Engineer: A phenylalanine on a strand of the target, an RNA pyrophosphohydrolase from Alphaproteobacteria, stands out at this site. The target sequence is: MTEKLYRPNVGIMVINKNGKVFAAHRADTREKAWQMPQGGIDGNEEPLDAAKRELFEETGIKSVTLVAESKEWFFYDFPSDVKFISEKKKTFSGQKQKWFLFLFEGKESEIDLDRPHREFNDWHWEDAENMPKLIVEFKKAVYEKVVEEFLPFIDAYRS

The starting design, an 82-residue minibinder, is: MKVTEIKENGKTVYIFKEKKDGKTYYYFVVFDENGEKLLFIVPRKEYLDEGYDFVKDEVGENIRNLGEEKEFSEEEVKKLLQ

How do they meet?

Analyst: That phenylalanine is F84. The binder's fourth strand pairs with the target strand carrying it, while the binder's first helix faces charged target residues, including R7 and R26. All structures and binding effects here are computed, with no experimental measurements behind them. Each trial is compared with the baseline, the best design so far.

Engineer: Trial 1 makes E36F, in the loop before the pairing strand. What happens?

Analyst: Predicted binding is essentially unchanged. The glutamate sits near the like charge of target E87, and phenylalanine rests against that residue instead. Removing the apparent repulsion is not enough to replace the baseline.

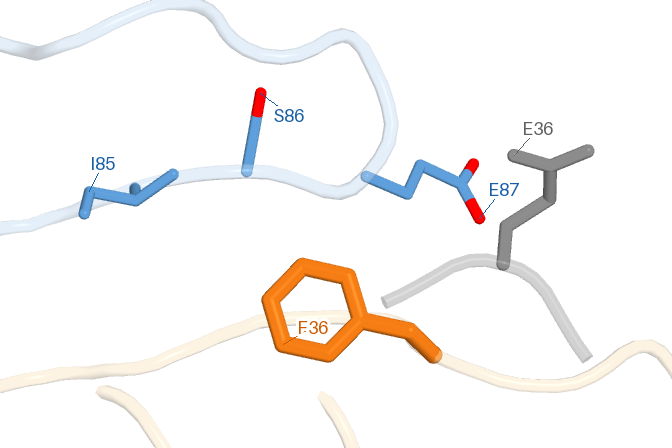
Binder mutation E36F near target I85, S86 and E87, with the old side chain gray, the new one orange and target residues blue. Each close-up shows one of several predicted models, with close polar atoms joined by dashes; some don't hold up in repeat predictions, and the text doesn't count them.

Engineer: And trial 2, L38R in the strand with K56R in the helix?

Analyst: Predicted affinity holds about level. R38 gives up leucine's contact with target F84 and approaches the like charge of target K89. R56 keeps a salt bridge to target E54 but swaps its other acidic partners. The pose shifts, and gains and losses may cancel.

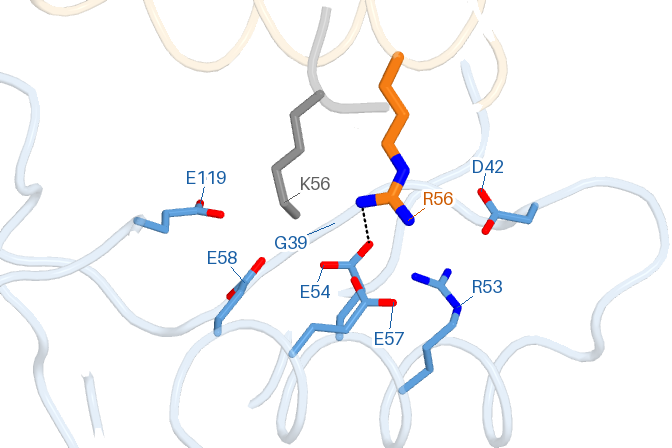
Binder K56R with target D42, R53, E54, E57, E58 and E119.

Engineer: Trial 3 combines R44P, in a loop, with E58K, in the helix.

Analyst: The pair is predicted to weaken binding, and no reliable pose emerges. Binder R44 only grazes target D81, whereas binder E58 forms a salt bridge with target R7. Charge reversal could be responsible, but so could proline's constraint on the backbone.

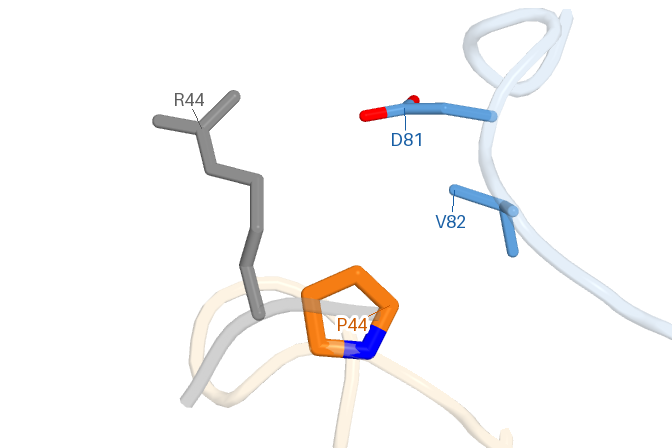
Binder R44P near target D81 and V82.

Engineer: What about trial 4, D49S in the helix and N65D in the loop beyond?

Analyst: There is little change in predicted affinity. Serine loses the salt bridge to target R26 but stays against it, with a backbone hydrogen bond. D65 loses asparagine's hydrogen bond to target D28. Neither original bond looks essential.

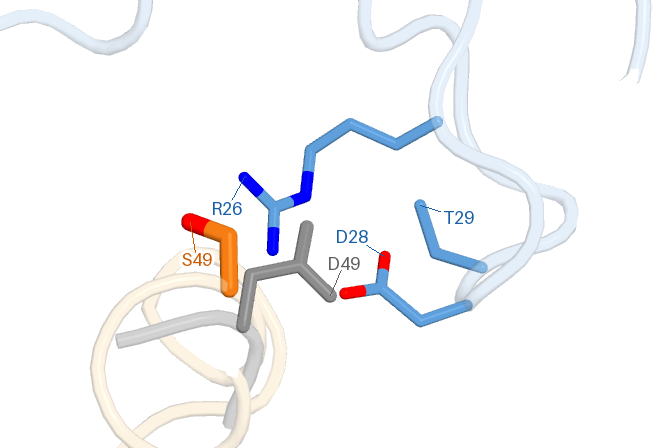
Binder D49S with target R26, D28 and T29.

Engineer: Trial 5 is F54L, in the helix.

Analyst: It is predicted to bind about as tightly. Leucine retains the contact with target F84 and adds target F78, so a ring seems unnecessary here. However, the pose shifts, breaking backbone bonds to target I85 and E87.

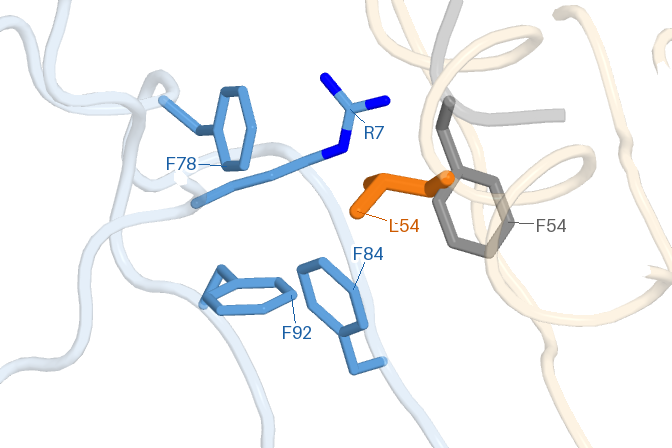
Binder F54L among target R7, F78, F84 and F92.

Engineer: How does trial 6 fare, with F40I in the strand and D57E in the helix?

Analyst: Predicted binding is weaker, with no dependable placement of the binder. In the baseline, F40 nestles among target F78, V82 and F84, and D57 hydrogen-bonds to the backbone of target G40. A smaller hydrophobe or a longer acid could each spoil the fit.

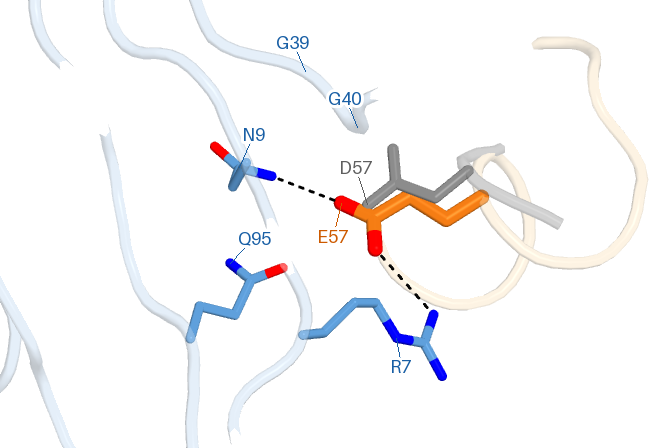
Binder D57E with target R7, N9, G39, G40 and Q95.

Engineer: Trial 7 pairs D57S with the loop mutation N62E.

Analyst: Predicted affinity falls, and the pose is again uncertain. Binder N62 normally hydrogen-bonds to the backbone of target H117 and R118, beside E119. Glutamate might be repelled there, or serine might be too short to replace D57; the trial cannot separate them.

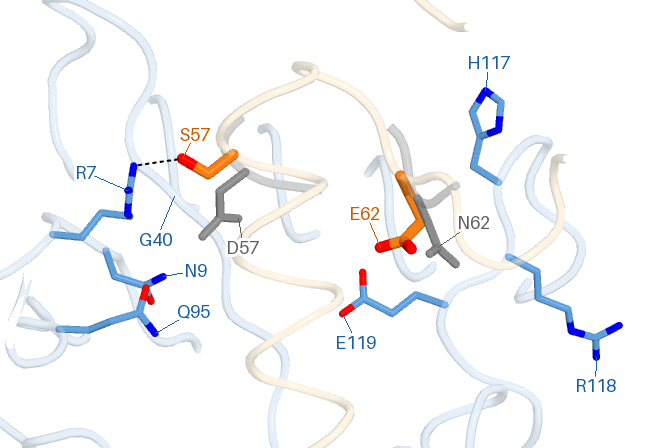
Binder N62E and D57S with target R7, G40, H117, R118 and E119.

Engineer: And N65D alone, in trial 8?

Analyst: Predicted binding stays much the same. The hydrogen bond to target D28 disappears, and aspartate only brushes target H117 and R118, suggesting a peripheral position. The starting design remains the baseline.

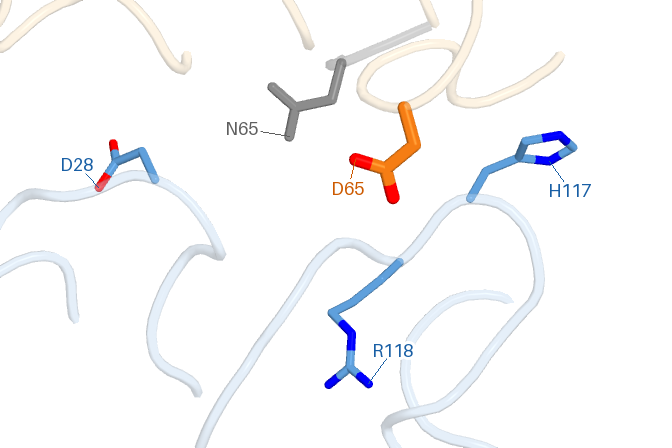
Binder N65D near target D28, H117 and R118.

Engineer: Trial 9 brings together E36F, K45P, D49S and F54I.

Analyst: This combination is predicted to strengthen binding and becomes the baseline. F36 lies against target S86 and E87, and neighboring binder K37 gains a salt bridge to E87. S49 stays beside target R26, and I54 keeps the contact with target F84. Position 45, in the helix, has no lasting contact before or after, though proline can suit a helix's start. No single mutation can take the credit.

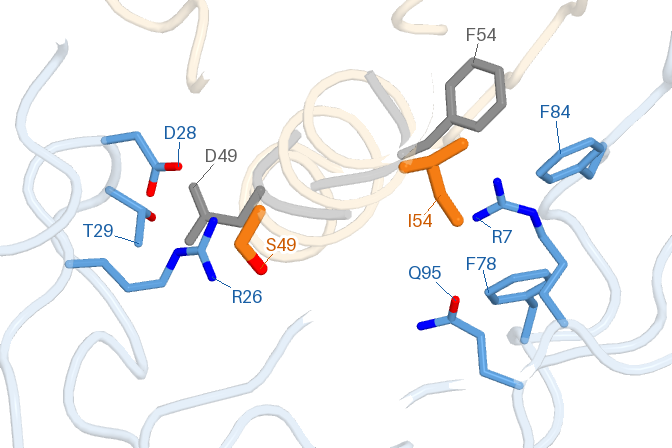
Binder D49S and F54I with target R7, R26, D28, T29, F78 and F84.

Engineer: Trial 10 tries K23L in the third strand and L39I in the fourth.

Analyst: The design is predicted to bind more weakly. L23 loses lysine's salt bridge to target D81. I39 keeps the backbone pairing with target I85 but loses leucine's side-chain contact with it, and the pose shifts. Either loss could matter.

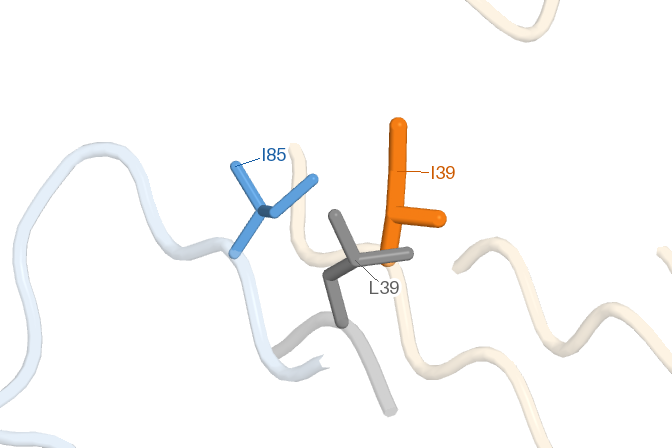
Binder L39I beside target I85.

Engineer: What comes of F40L with its strand neighbor I41W, in trial 11?

Analyst: Predicted affinity falls sharply. L40 still touches target F84 but no longer reaches F78 or V82, probably leaving that hydrophobic patch underfilled. W41 keeps isoleucine's backbone pairing and contact with target K83, so any cost of its bulk is not apparent from those contacts.

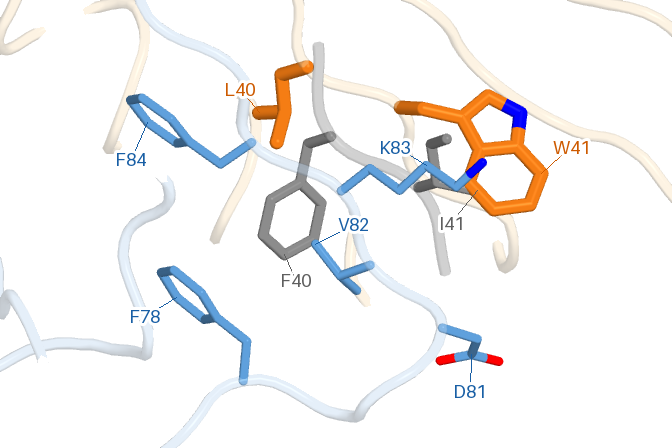
Binder F40L and I41W with target F78, D81, V82, K83 and F84.

Engineer: Trial 12 is R44K.

Analyst: Predicted binding is stronger, and K44 joins the baseline. Neither side chain holds a steady contact with the target, so the contacts leave this gain unexplained.

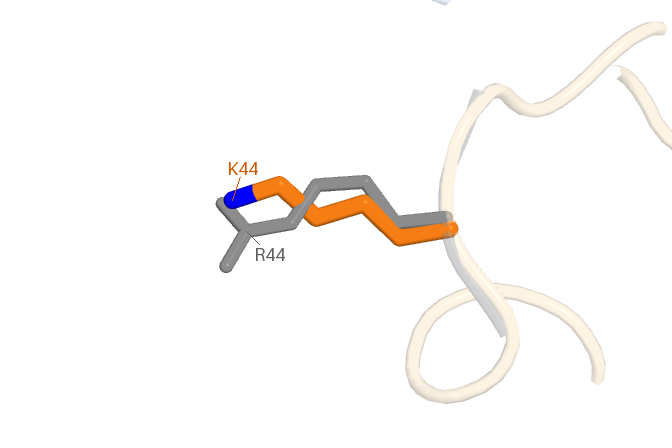
Binder R44K, with no target residue close enough to draw.

Engineer: And trial 13, F40W with S49Q?

Analyst: Predicted affinity rises, and both carry forward. Tryptophan covers the same target residues as phenylalanine: F78, V82 and F84. Glutamine reaches farther than serine, touching target R26 and Q38 and hydrogen-bonding to target Q35, E119 and K139. A long, neutral amide plausibly suits those mixed charges, though its effect is not isolated.

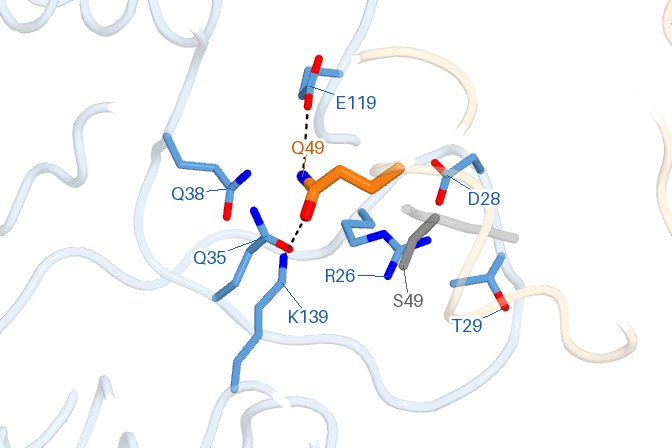
Binder S49Q with target R26, Q35, Q38, E119 and K139.

Engineer: Trial 14 makes F36L and P45A.

Analyst: Predicted affinity hardly moves, so the baseline stands. L36 loses phenylalanine's contact with target I85 and just skims target E87. Alanine keeps the backbone hydrogen bond that position 45 now makes to target R26, which evidently needs no proline.

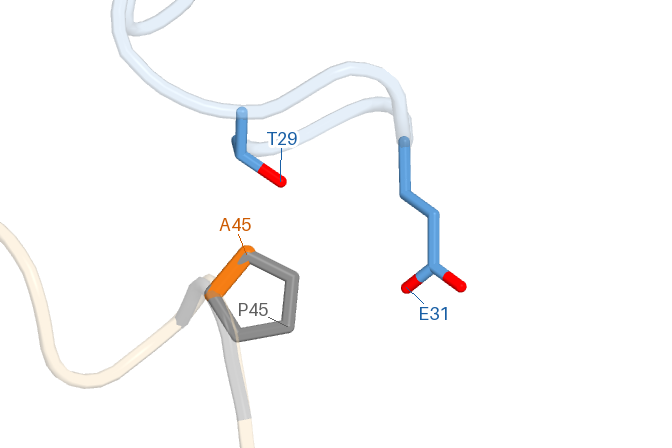
Binder P45A near target T29 and E31.

Engineer: What about K37R with I41W, both in the pairing strand, in trial 15?

Analyst: Predicted binding is far weaker. R37 loses both the backbone pairing and the salt bridge that lysine makes with target E87, despite having the same charge. W41 again stays against target K83. The strand's end may be loosening, but either mutation could cause that.

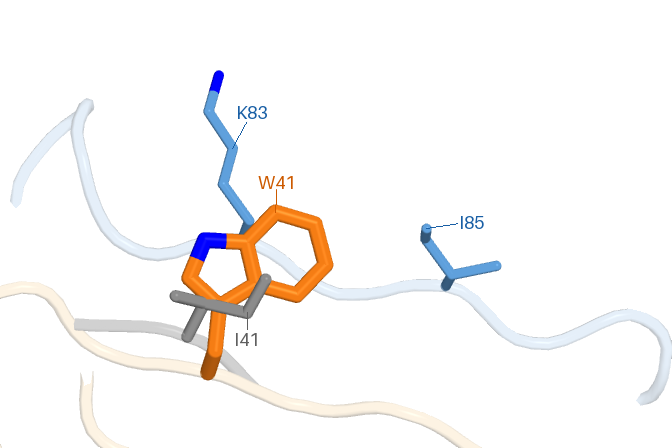
Binder I41W with target K83 and I85.

Engineer: Trial 16 combines I41L and N65L.

Analyst: These are predicted to weaken binding greatly. L41 preserves the contacts with target K83, and L65 settles against target H117, which asparagine only grazes. Elsewhere, binder Y47 loses its hold on target D81. Isoleucine's branching near the backbone favors strands, which might explain why designs with leucine or tryptophan at 41 both suffer, although neither appears alone.

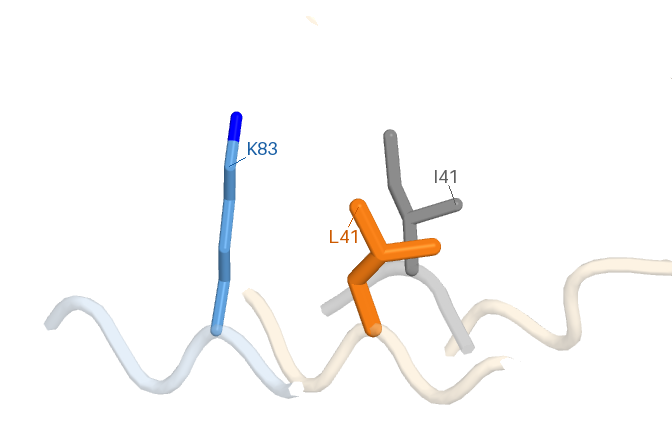
Binder I41L beside target K83.

Engineer: And D57E by itself, in trial 17?

Analyst: Predicted affinity drops steeply. Aspartate now lies against target R7 and forms a salt bridge with it; glutamate keeps only the bridge. Binder Y47 and E50 also lose contacts with target D81 and Y76, respectively. The extra length probably disturbs how the helix sits.

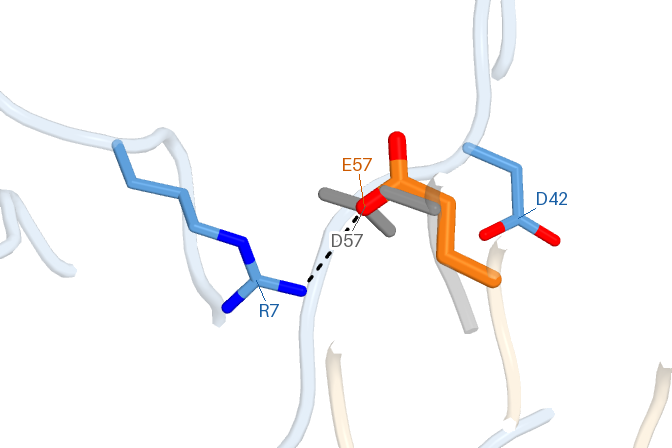
Binder D57E with target R7 and D42, the old binder laid onto the new pose.

Engineer: Trial 18 makes W40F and V42L, both in the strand.

Analyst: The design is predicted to bind more tightly and becomes the baseline. F40 retains tryptophan's contacts with target F78, V82 and F84, while L42, like valine, touches target V82. Binder P43 gains contact with V82 too. The smaller ring and larger neighbor may fit better together.

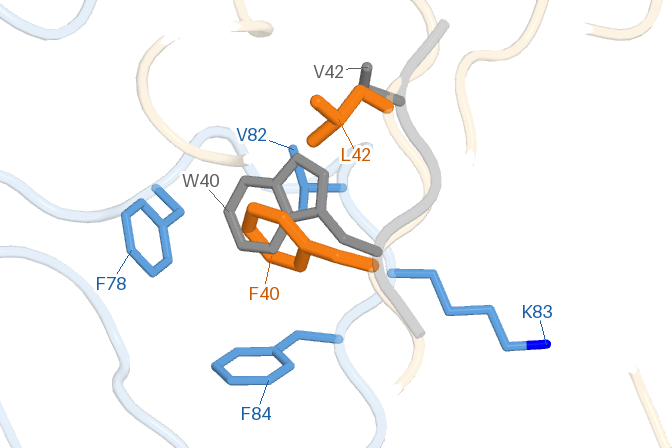
Binder W40F and V42L with target F78, V82, K83 and F84.

Engineer: Which design is best overall?

Analyst: The one from trial 18, carrying E36F, V42L, R44K, K45P, D49Q and F54I relative to the start. Its predicted binding is far stronger than the starting design's, and its interface is confidently modelled. Its sequence is: MKVTEIKENGKTVYIFKEKKDGKTYYYFVVFDENGFKLLFILPKPEYLQEGYDIVKDEVGENIRNLGEEKEFSEEEVKKLLQ

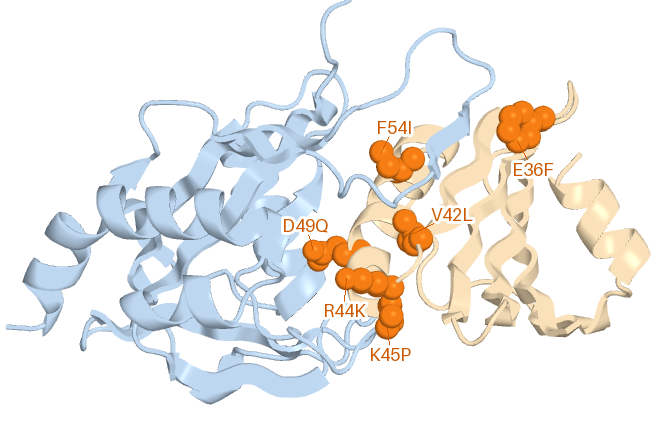
The final complex, with the target pale blue, the binder pale orange and side chains that differ from the start as orange spheres.

Engineer: What does this target want from a binder?

Analyst: The predictions favor a strand whose K37, L39 and I41 pair with target E87, I85 and K83. They favor an aromatic ring at binder position 40, with hydrophobic side chains at 42 and 54, covering the patch around target F78, V82 and F84. On the helix, they favor a long, neutral glutamine at 49 and a short acid at 57, facing target R7. Binder positions 36, 45 and 65 look more tolerant.

The clearest thing to avoid is lengthening binder D57 to glutamate. With less certainty, since these mutations come in pairs, the predictions also discourage an aliphatic residue at binder position 40, replacing K37, L39 or I41, reversing the charge at 58, and placing an acid at 62.